# Fitting a minibinder to the strands and side-chain patches of a DUF2007 domain

A surface that mixes acidic side chains, hydrophobic patches and exposed strand backbone poses an awkward chemical problem: a partner has to cover the nonpolar parts while compensating the polar groups for any water it displaces. Such was the site on this bacterial DUF2007 domain-containing protein.

Target sequence: MALVKPETFDDKEVTMVYVVGRLSEGKRVEQILSAKAIDYAVDIEPYQSRLLGILPVKHEGIGFYVLSAQVDFCRRVLREAGLVQGLVEEDRD

Starting binder, 66 residues: QNPSKRKASEFSGGYSMYKAMMAVLNNPKNAEKRAEKVIKEFAESMSEDMKKMFMKEVEEVEKAAQ

This is the structural model for those sequences.
Amino acid sequence: MALVKPETFDDKEVTMVYVVGRLSEGKRVEQILSAKAIDYAVDIEPYQSRLLGILPVKHEGIGFYVLSAQVDFCRRVLREAGLVQGLVEEDRD
Amino acid sequence: QNPSKRKASEFSGGYSMYKAMMAVLNNPKNAEKRAEKVIKEFAESMSEDMKKMFMKEVEEVEKAAQ
Repeated sequence: MALVKPETFDDKEVTMVYVVGRLSEGKRVEQILSAKAIDYAVDIEPYQSRLLGILPVKHEGIGFYVLSAQVDFCRRVLREAGLVQGLVEEDRD
Repeated sequence: QNPSKRKASEFSGGYSMYKAMMAVLNNPKNAEKRAEKVIKEFAESMSEDMKKMFMKEVEEVEKAAQ
């Protein structure tokens, strides 16, 4: 059990770790995070893909958010599982 | 400016829609009919892009289950 309502995080900061443009890829993200017992929230996000690697195509996708304290771990886990296309780069604030 | 960081109040409410869509995709039985119910339920919040992506994935799941 890992998909939670955003309210579950109370006042804590969350960070987007992955964005998908296909629900089947979202299922893979979901399975990986759940296997590590990571709670995550989702929201609708802008998504851009490239037709034939060239032409940008915009549509909506799903962004996955985890507690900011867990973001580095989640990025590593997703990368190790081969989920790199939608991996959100570390934000240096 | 950076959309990657948020508080709970900043979410747009996609939880229920995503949960409903994944419930359809996780059980292929009568998935197209169940997907139509989800689309009707979320008609005001689900964009055409999202409907298109969802129905494509539903068809893939049903086909794979045959």

All complexes described here were modelled, so the structures and binding outcomes are predictions rather than measurements.

At the start, the binder's N-terminal loop ran along the target strand containing Val14 and Met16. Its first helix lay across target Leu3, Leu23 and Ile44, and its third helix met target Arg22, Leu23 and Glu60. A script chose the mutations, each step building on the best design so far.

## The N-terminal loop and its neighbours

Step 1, S12H, left predicted binding about level with the starting design. Binder Ser12 had hydrogen-bonded to target Asp43 through both backbone and side chain. Histidine kept only the backbone bond, suggesting that the hydroxyl was dispensable. Serine stayed.

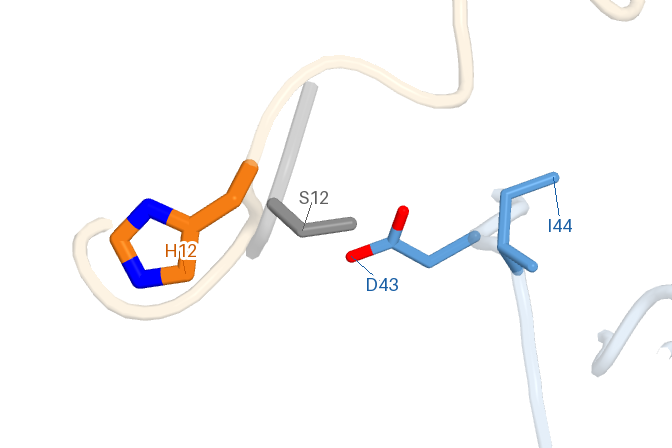
S12H near target Asp43 and Ile44, with the old side chain gray, the new one orange and target residues blue. Here and below, any dashes link polar atoms that lie close in one sampled model; some don't hold up in repeat predictions, and the text doesn't count them.

I'd call step 2, S4K+R6Y, a winner for predicted binding, and both mutations were carried forward. Binder Ser4 and Arg6 had made backbone hydrogen bonds to target Met16 and Val14, with Arg6 also bridging to Asp43 and Glu45. Now the loop slid by one residue: binder Pro3 paired with Met16, while binder Lys5 paired with Val14 and formed a salt bridge to Asp43. The new Lys4 made a salt bridge to target Glu13, and Tyr6 rested against that same glutamate. This register probably suited the acidic strand better, though neither mutation can be credited alone.

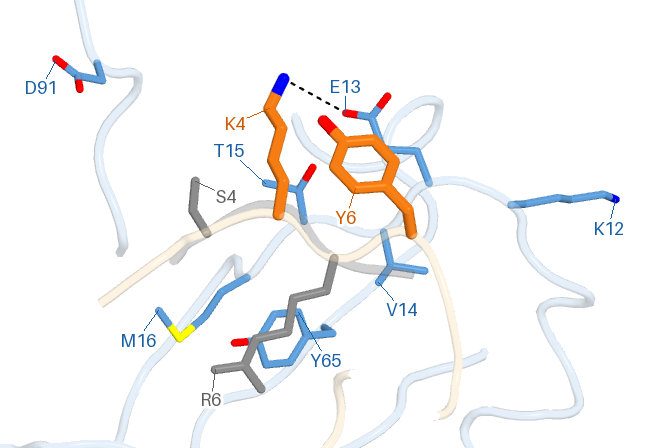
S4K+R6Y beside target Glu13, Val14, Thr15, Met16 and Tyr65.

With K4E+Y6E included, in step 3, the binder was expected to underperform the best design so far. The salt bridge to target Glu13 vanished, and both new carboxylates sat close to that acid. Repulsion plausibly outweighed a new backbone bond from binder Glu6 to target Asp11.

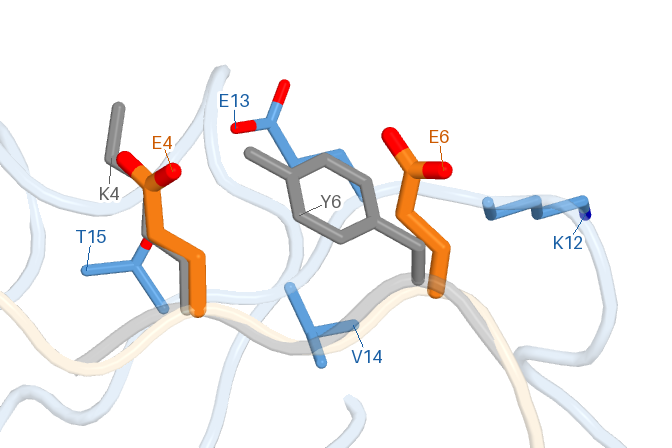
K4E+Y6E alongside target Lys12, Glu13, Val14 and Thr15.

For step 4, K19R, the prediction amounted to a neutral change. Either residue, on the binder's first helix, leaned against target Leu3, presumably through the aliphatic stem they share. Lysine was retained.

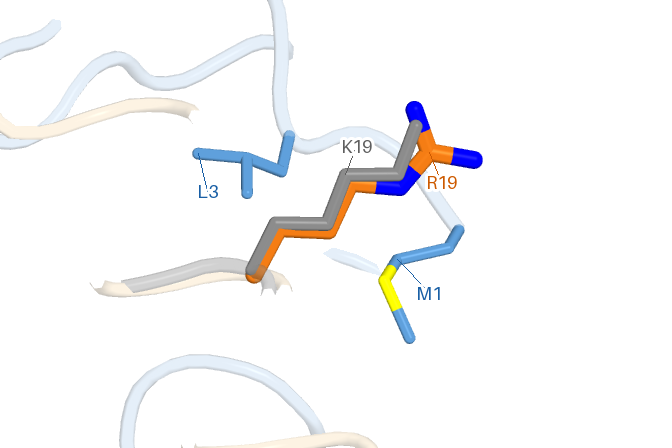
K19R near target Met1 and Leu3.

Once K5I+F11L was introduced in step 5, the modelled interaction weakened. Binder Ile5 lost the lysine's salt bridge to target Asp43, and the loop slipped back to pairing through positions 4 and 6. Binder Phe11 had covered target Pro6, Val14, Ala41, Val42, Asp43 and Tyr65, whereas leucine reached only Pro6 and Tyr65. Either the lost charge or the underfilled patch could have been responsible.

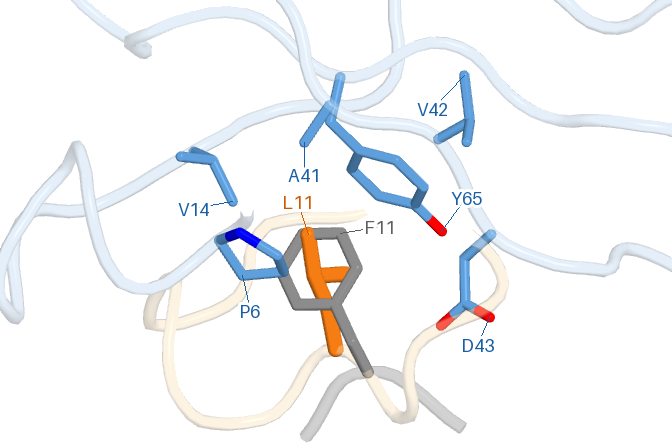
F11L among target Pro6, Val14, Ala41, Val42, Asp43 and Tyr65.

In step 6, predicted binding by the K7E+A8D variant trailed far behind the best design so far. Binder Lys7 had grazed target Asp11, and Ala8 had rested on target Pro6 and Glu7. The variant could not be placed reliably, so its contacts are unknown, but adding carboxylates near those target acids was a likely source of repulsion.

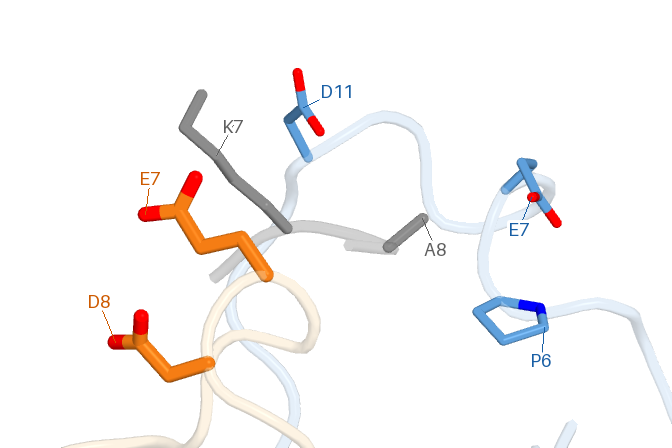
K7E+A8D, laid onto the earlier design's pose, near target Pro6, Glu7 and Asp11.

Step 7, P3Y, gave a binder predicted to be looser than the best design so far. Binder Pro3 had paired its backbone with target Met16; tyrosine lost that bond and merely brushed Val14 and Thr15. Binder Lys4 took over the Val14 pairing from Lys5 and gave up its salt bridge to target Glu13. Proline's restricted backbone may have helped hold the loop in register.

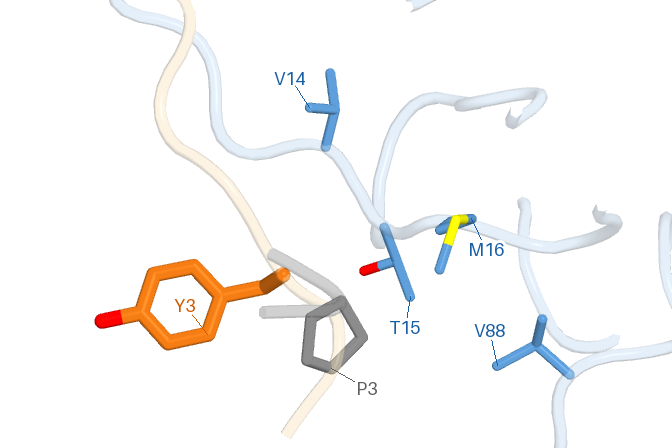
P3Y near target Val14, Thr15, Met16 and Val88.

## Where the loop and first helix meet the target

I'd call step 8, Y6N+Y15I, a heavy loser for predicted binding. Binder Asn6 still touched target Glu13 and added a backbone bond to Asp11. On the first helix, Tyr15 had lain across target Leu3, Val4 and Lys5, but isoleucine touched only Leu3 and Val42. I suspect that losing the broad ring mattered, although the two mutations were not separated.

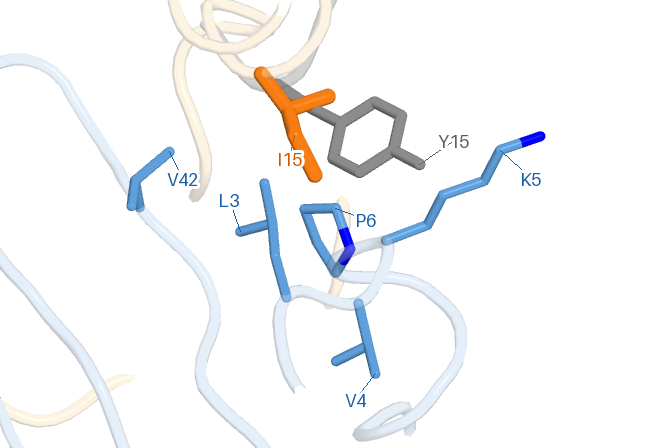
Y15I beside target Leu3, Val4, Lys5, Pro6 and Val42.

Carrying K5R, the step 9 binder was expected to track the best design so far closely. Arginine kept the backbone bond to target Val14, traded the Asp43 salt bridge for one with Glu45, and hydrogen-bonded to Tyr65. Either long cation apparently served this acidic spot, and lysine stayed.

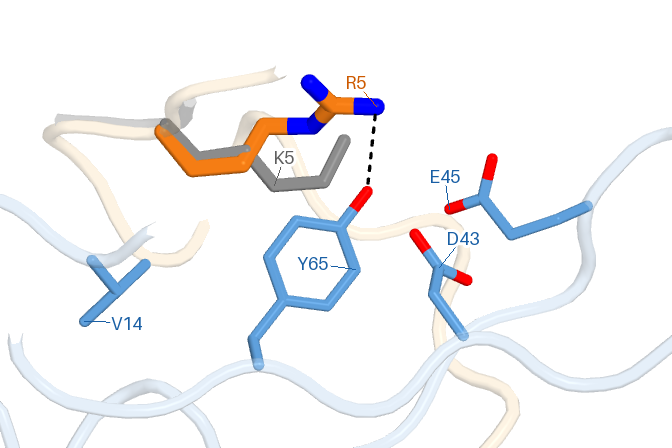
K5R with target Val14, Asp43, Glu45 and Tyr65.

Step 10, K4V+L25Q, came out as a predicted setback. Binder Val4 still touched target Glu13 but lost the salt bridge and the contact with Thr15. Binder Gln25 remained against target Leu23, putting an amide where leucine had offered a nonpolar match, and binder Tyr18 lost contact with Leu23. Both mutations were plausible liabilities.

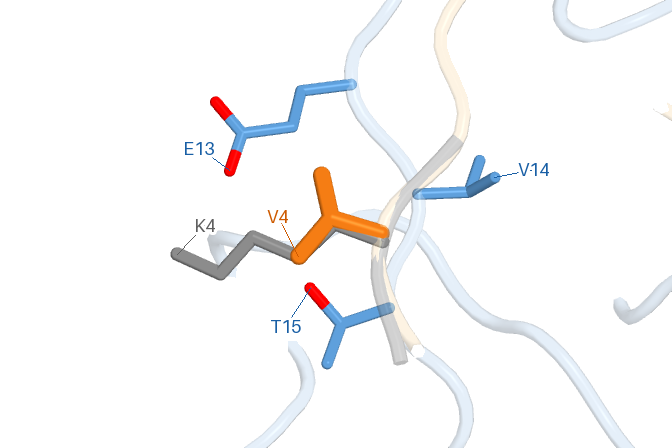
K4V near target Glu13, Val14 and Thr15.

Once F11W+K19M was introduced in step 11, the computed interaction weakened sharply. Binder Met19 touched target Leu3 just as lysine had. Trp11, despite its size, lost the phenylalanine's contacts with target Pro6 and Val42, and the loop shifted, breaking the Pro3 pairing with target Met16 and the Lys4 salt bridge to target Glu13. An oversized ring seems the likelier cause, though it was not tested alone.

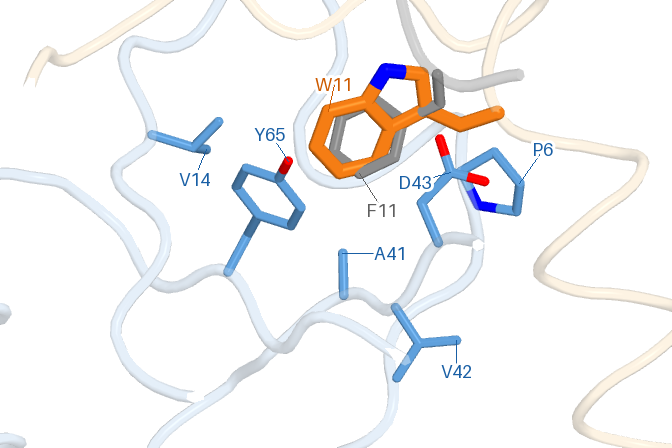
F11W among target Pro6, Val14, Ala41, Val42, Asp43 and Tyr65.

In step 12, predicted binding by the G14A variant surpassed that of the best design so far, and alanine was carried forward. Binder Gly14, in the first helix, had scarcely reached target Val42; the added methyl sat against Asp43 and Ile44. It probably filled a small gap, and alanine's greater helix propensity may also have helped.

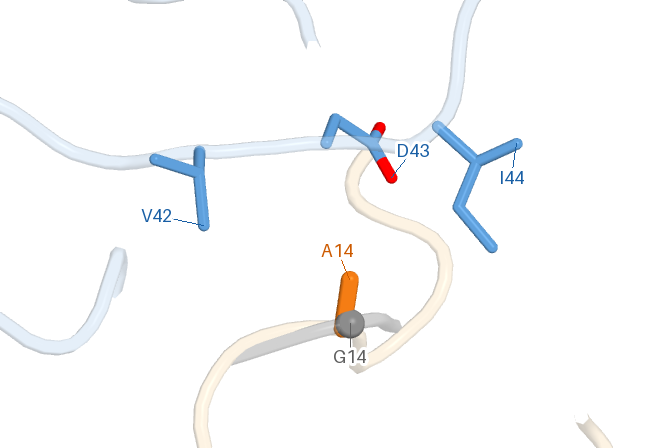
G14A facing target Val42, Asp43 and Ile44.

Step 13, K5R+Y6R, was predicted to bind more loosely than the best design so far, which now included Ala14. Binder Arg6 recovered its original contacts with target Val14, Asp43, Glu45 and Tyr65, while Arg5 turned toward target Glu13 and Glu90. Binder Lys4 replaced Pro3 opposite target Met16, restoring the starting register. Since K5R alone had been neutral before Ala14 was added, I suspect Arg6 pulled the loop into a less favorable alignment, salt bridges notwithstanding.

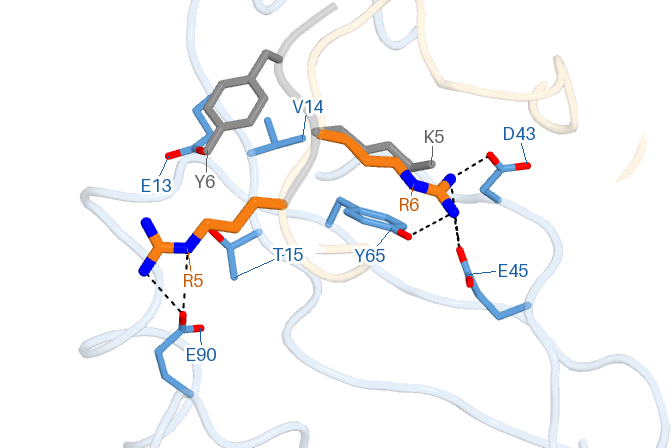
K5R+Y6R near target Glu13, Val14, Asp43, Glu45, Tyr65 and Glu90.

## Around target Ile44, Glu60 and the N-terminal segment

I'd call step 14, S12R, neutral for predicted binding. Arginine kept the backbone bond to target Asp43 and replaced the serine's side-chain bond with packing on Asp43 and Ile44 and a salt bridge to target Glu60. Immobilizing and desolvating a long side chain may have offset those gains. As with histidine, the backbone bond was the constant, and serine stayed.

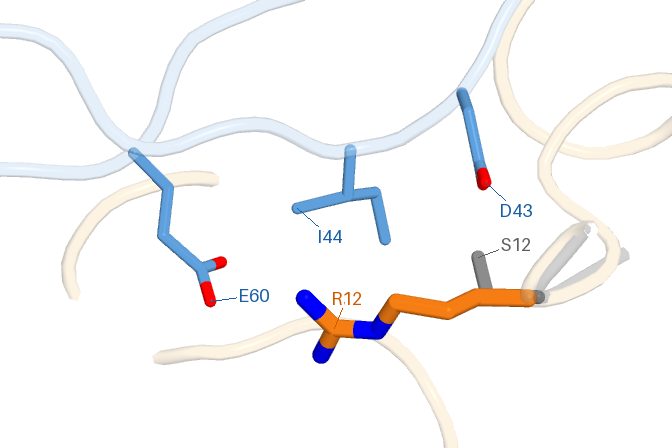
S12R with target Asp43, Ile44 and Glu60.

With M50L included, in step 15, the binder was expected to stay close to the best design so far. Met50, on the binder's third helix, had rested on target Glu60 and Ile62, whereas leucine only skimmed Ile44 and Glu60. That close packing was apparently not essential, but methionine was retained.

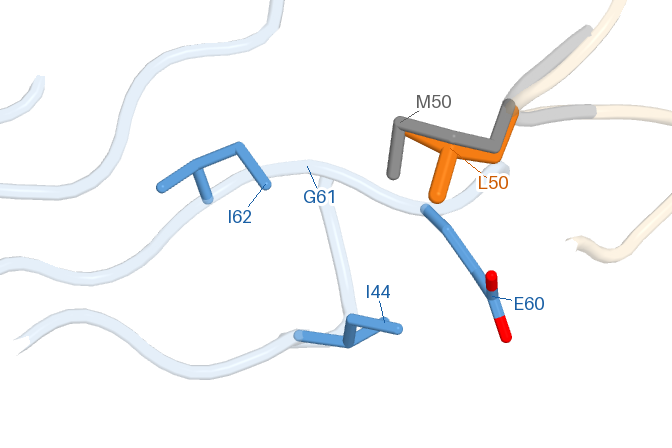
M50L near target Ile44, Glu60, Gly61 and Ile62.

For step 16, K5R+Y15S, the prediction was a setback. Binder Arg5 engaged target Val14, Glu45 and Tyr65 much as it had when neutral on its own. Ser15 hardly reached the target's N-terminal segment, where tyrosine had covered Leu3, Val4 and Lys5, making the missing ring the likelier cause.

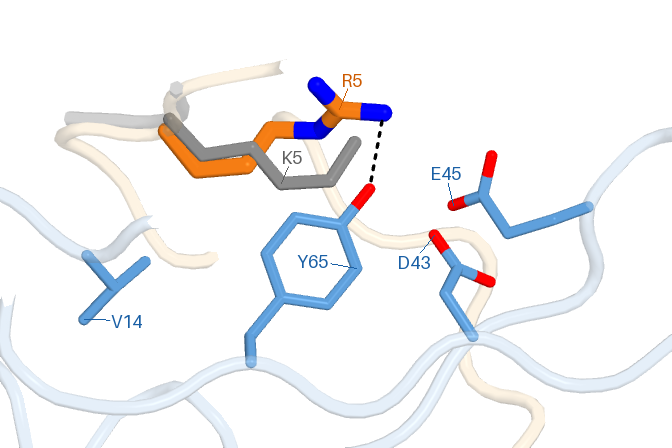
K5R beside target Val14, Asp43, Glu45 and Tyr65.

Once G13H was introduced in step 17, the predicted interaction remained about as strong. Gly13, in the loop just before the binder's first helix, had only brushed target Asp43, and histidine found no lasting partner. The position seemed peripheral, and glycine stayed.

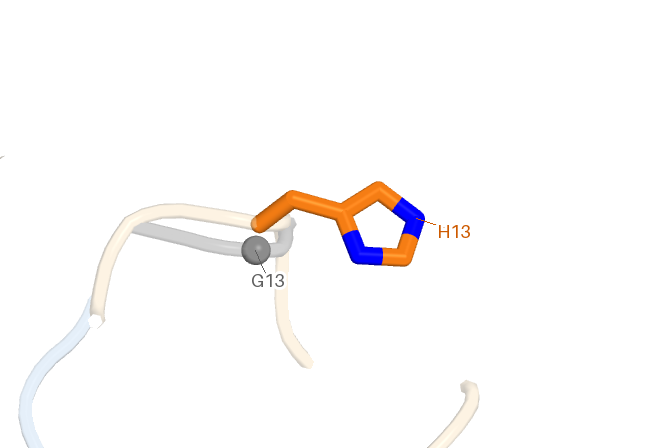
G13H, with no target residue close enough to be drawn.

In step 18, predicted binding by the G13D+Y15E variant trailed that of the best design so far. Binder Asp13 made no persistent target contact. Glu15 kept touching target Leu3 and formed a salt bridge with target Lys5, but lost Val4. The ion pair probably could not replace the aromatic surface, although the extra negative charge at position 13 may have contributed.

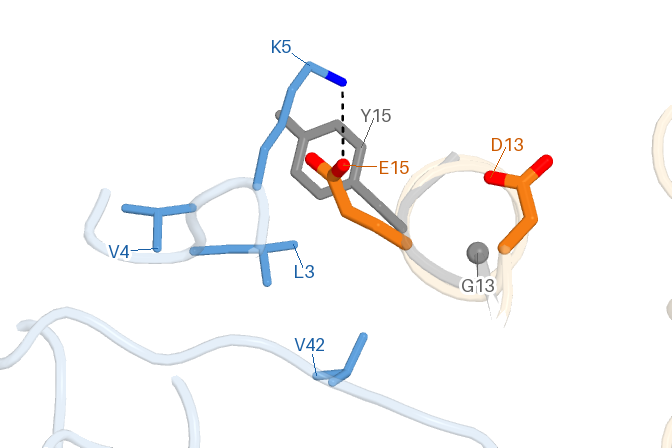
G13D+Y15E with target Leu3, Val4, Lys5 and Val42.

Step 19, M50N, gave a binder predicted to be looser than the best design so far. Binder Asn50 hydrogen-bonded to target Glu60 but gave up the methionine's packing on Glu60 and Ile62. Because leucine had been tolerated with little contact, lost packing alone does not explain this; asparagine's polarity or its poor helix propensity may have been the difference.

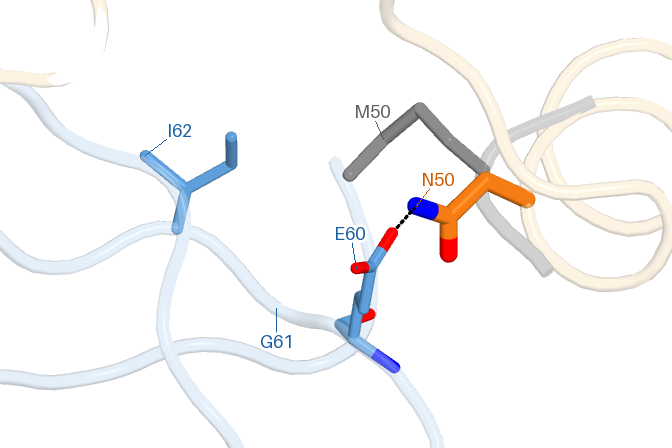
M50N near target Glu60, Gly61 and Ile62.

## What this surface asks of a binder

The best design overall was the one from step 12, carrying S4K+R6Y+G14A. It was predicted to bind far better than the start, with a confidently modelled interface.

Final binder: QNPKKYKASEFSGAYSMYKAMMAVLNNPKNAEKRAEKVIKEFAESMSEDMKKMFMKEVEEVEKAAQ

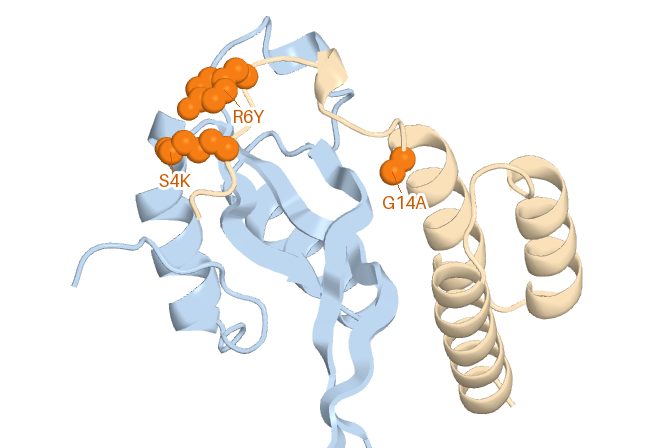
The final complex, with the target pale blue, the binder pale orange and side chains that differ from the start as orange spheres.

The predictions favored a binder loop whose Pro3 and Lys5 paired through their backbones with target Met16 and Val14. They favored lysine at binder position 4 facing target Glu13, tyrosine at 6, and lysine or arginine at 5 reaching target Asp43 or Glu45. Nearby, the preferred binder residues were phenylalanine at 11 on the patch around target Val14 and Tyr65, alanine at 14 against target Asp43 and Ile44, and tyrosine at 15 across the target's N-terminal segment. The evidence for positions 4, 6, 11 and 15 came from paired mutations.

Binder position 50 favored a nonpolar, helix-friendly side chain, while 12, 13 and 19 tolerated the single substitutions tried. Binder Tyr18, Met21, Met22, Leu25, Met53 and Phe54 surrounded target Leu23, and binder Glu57 and Glu60 met target Arg22. These contacts formed much of the modelled interface, but none was tested individually.

The predictions argued against acidic residues along binder positions 4 to 8, mutations that shifted the loop out of this register, a smaller or larger substitute for Phe11, and loss of the Tyr15 ring. A new salt bridge or hydrogen bond was not in itself enough to improve predicted binding.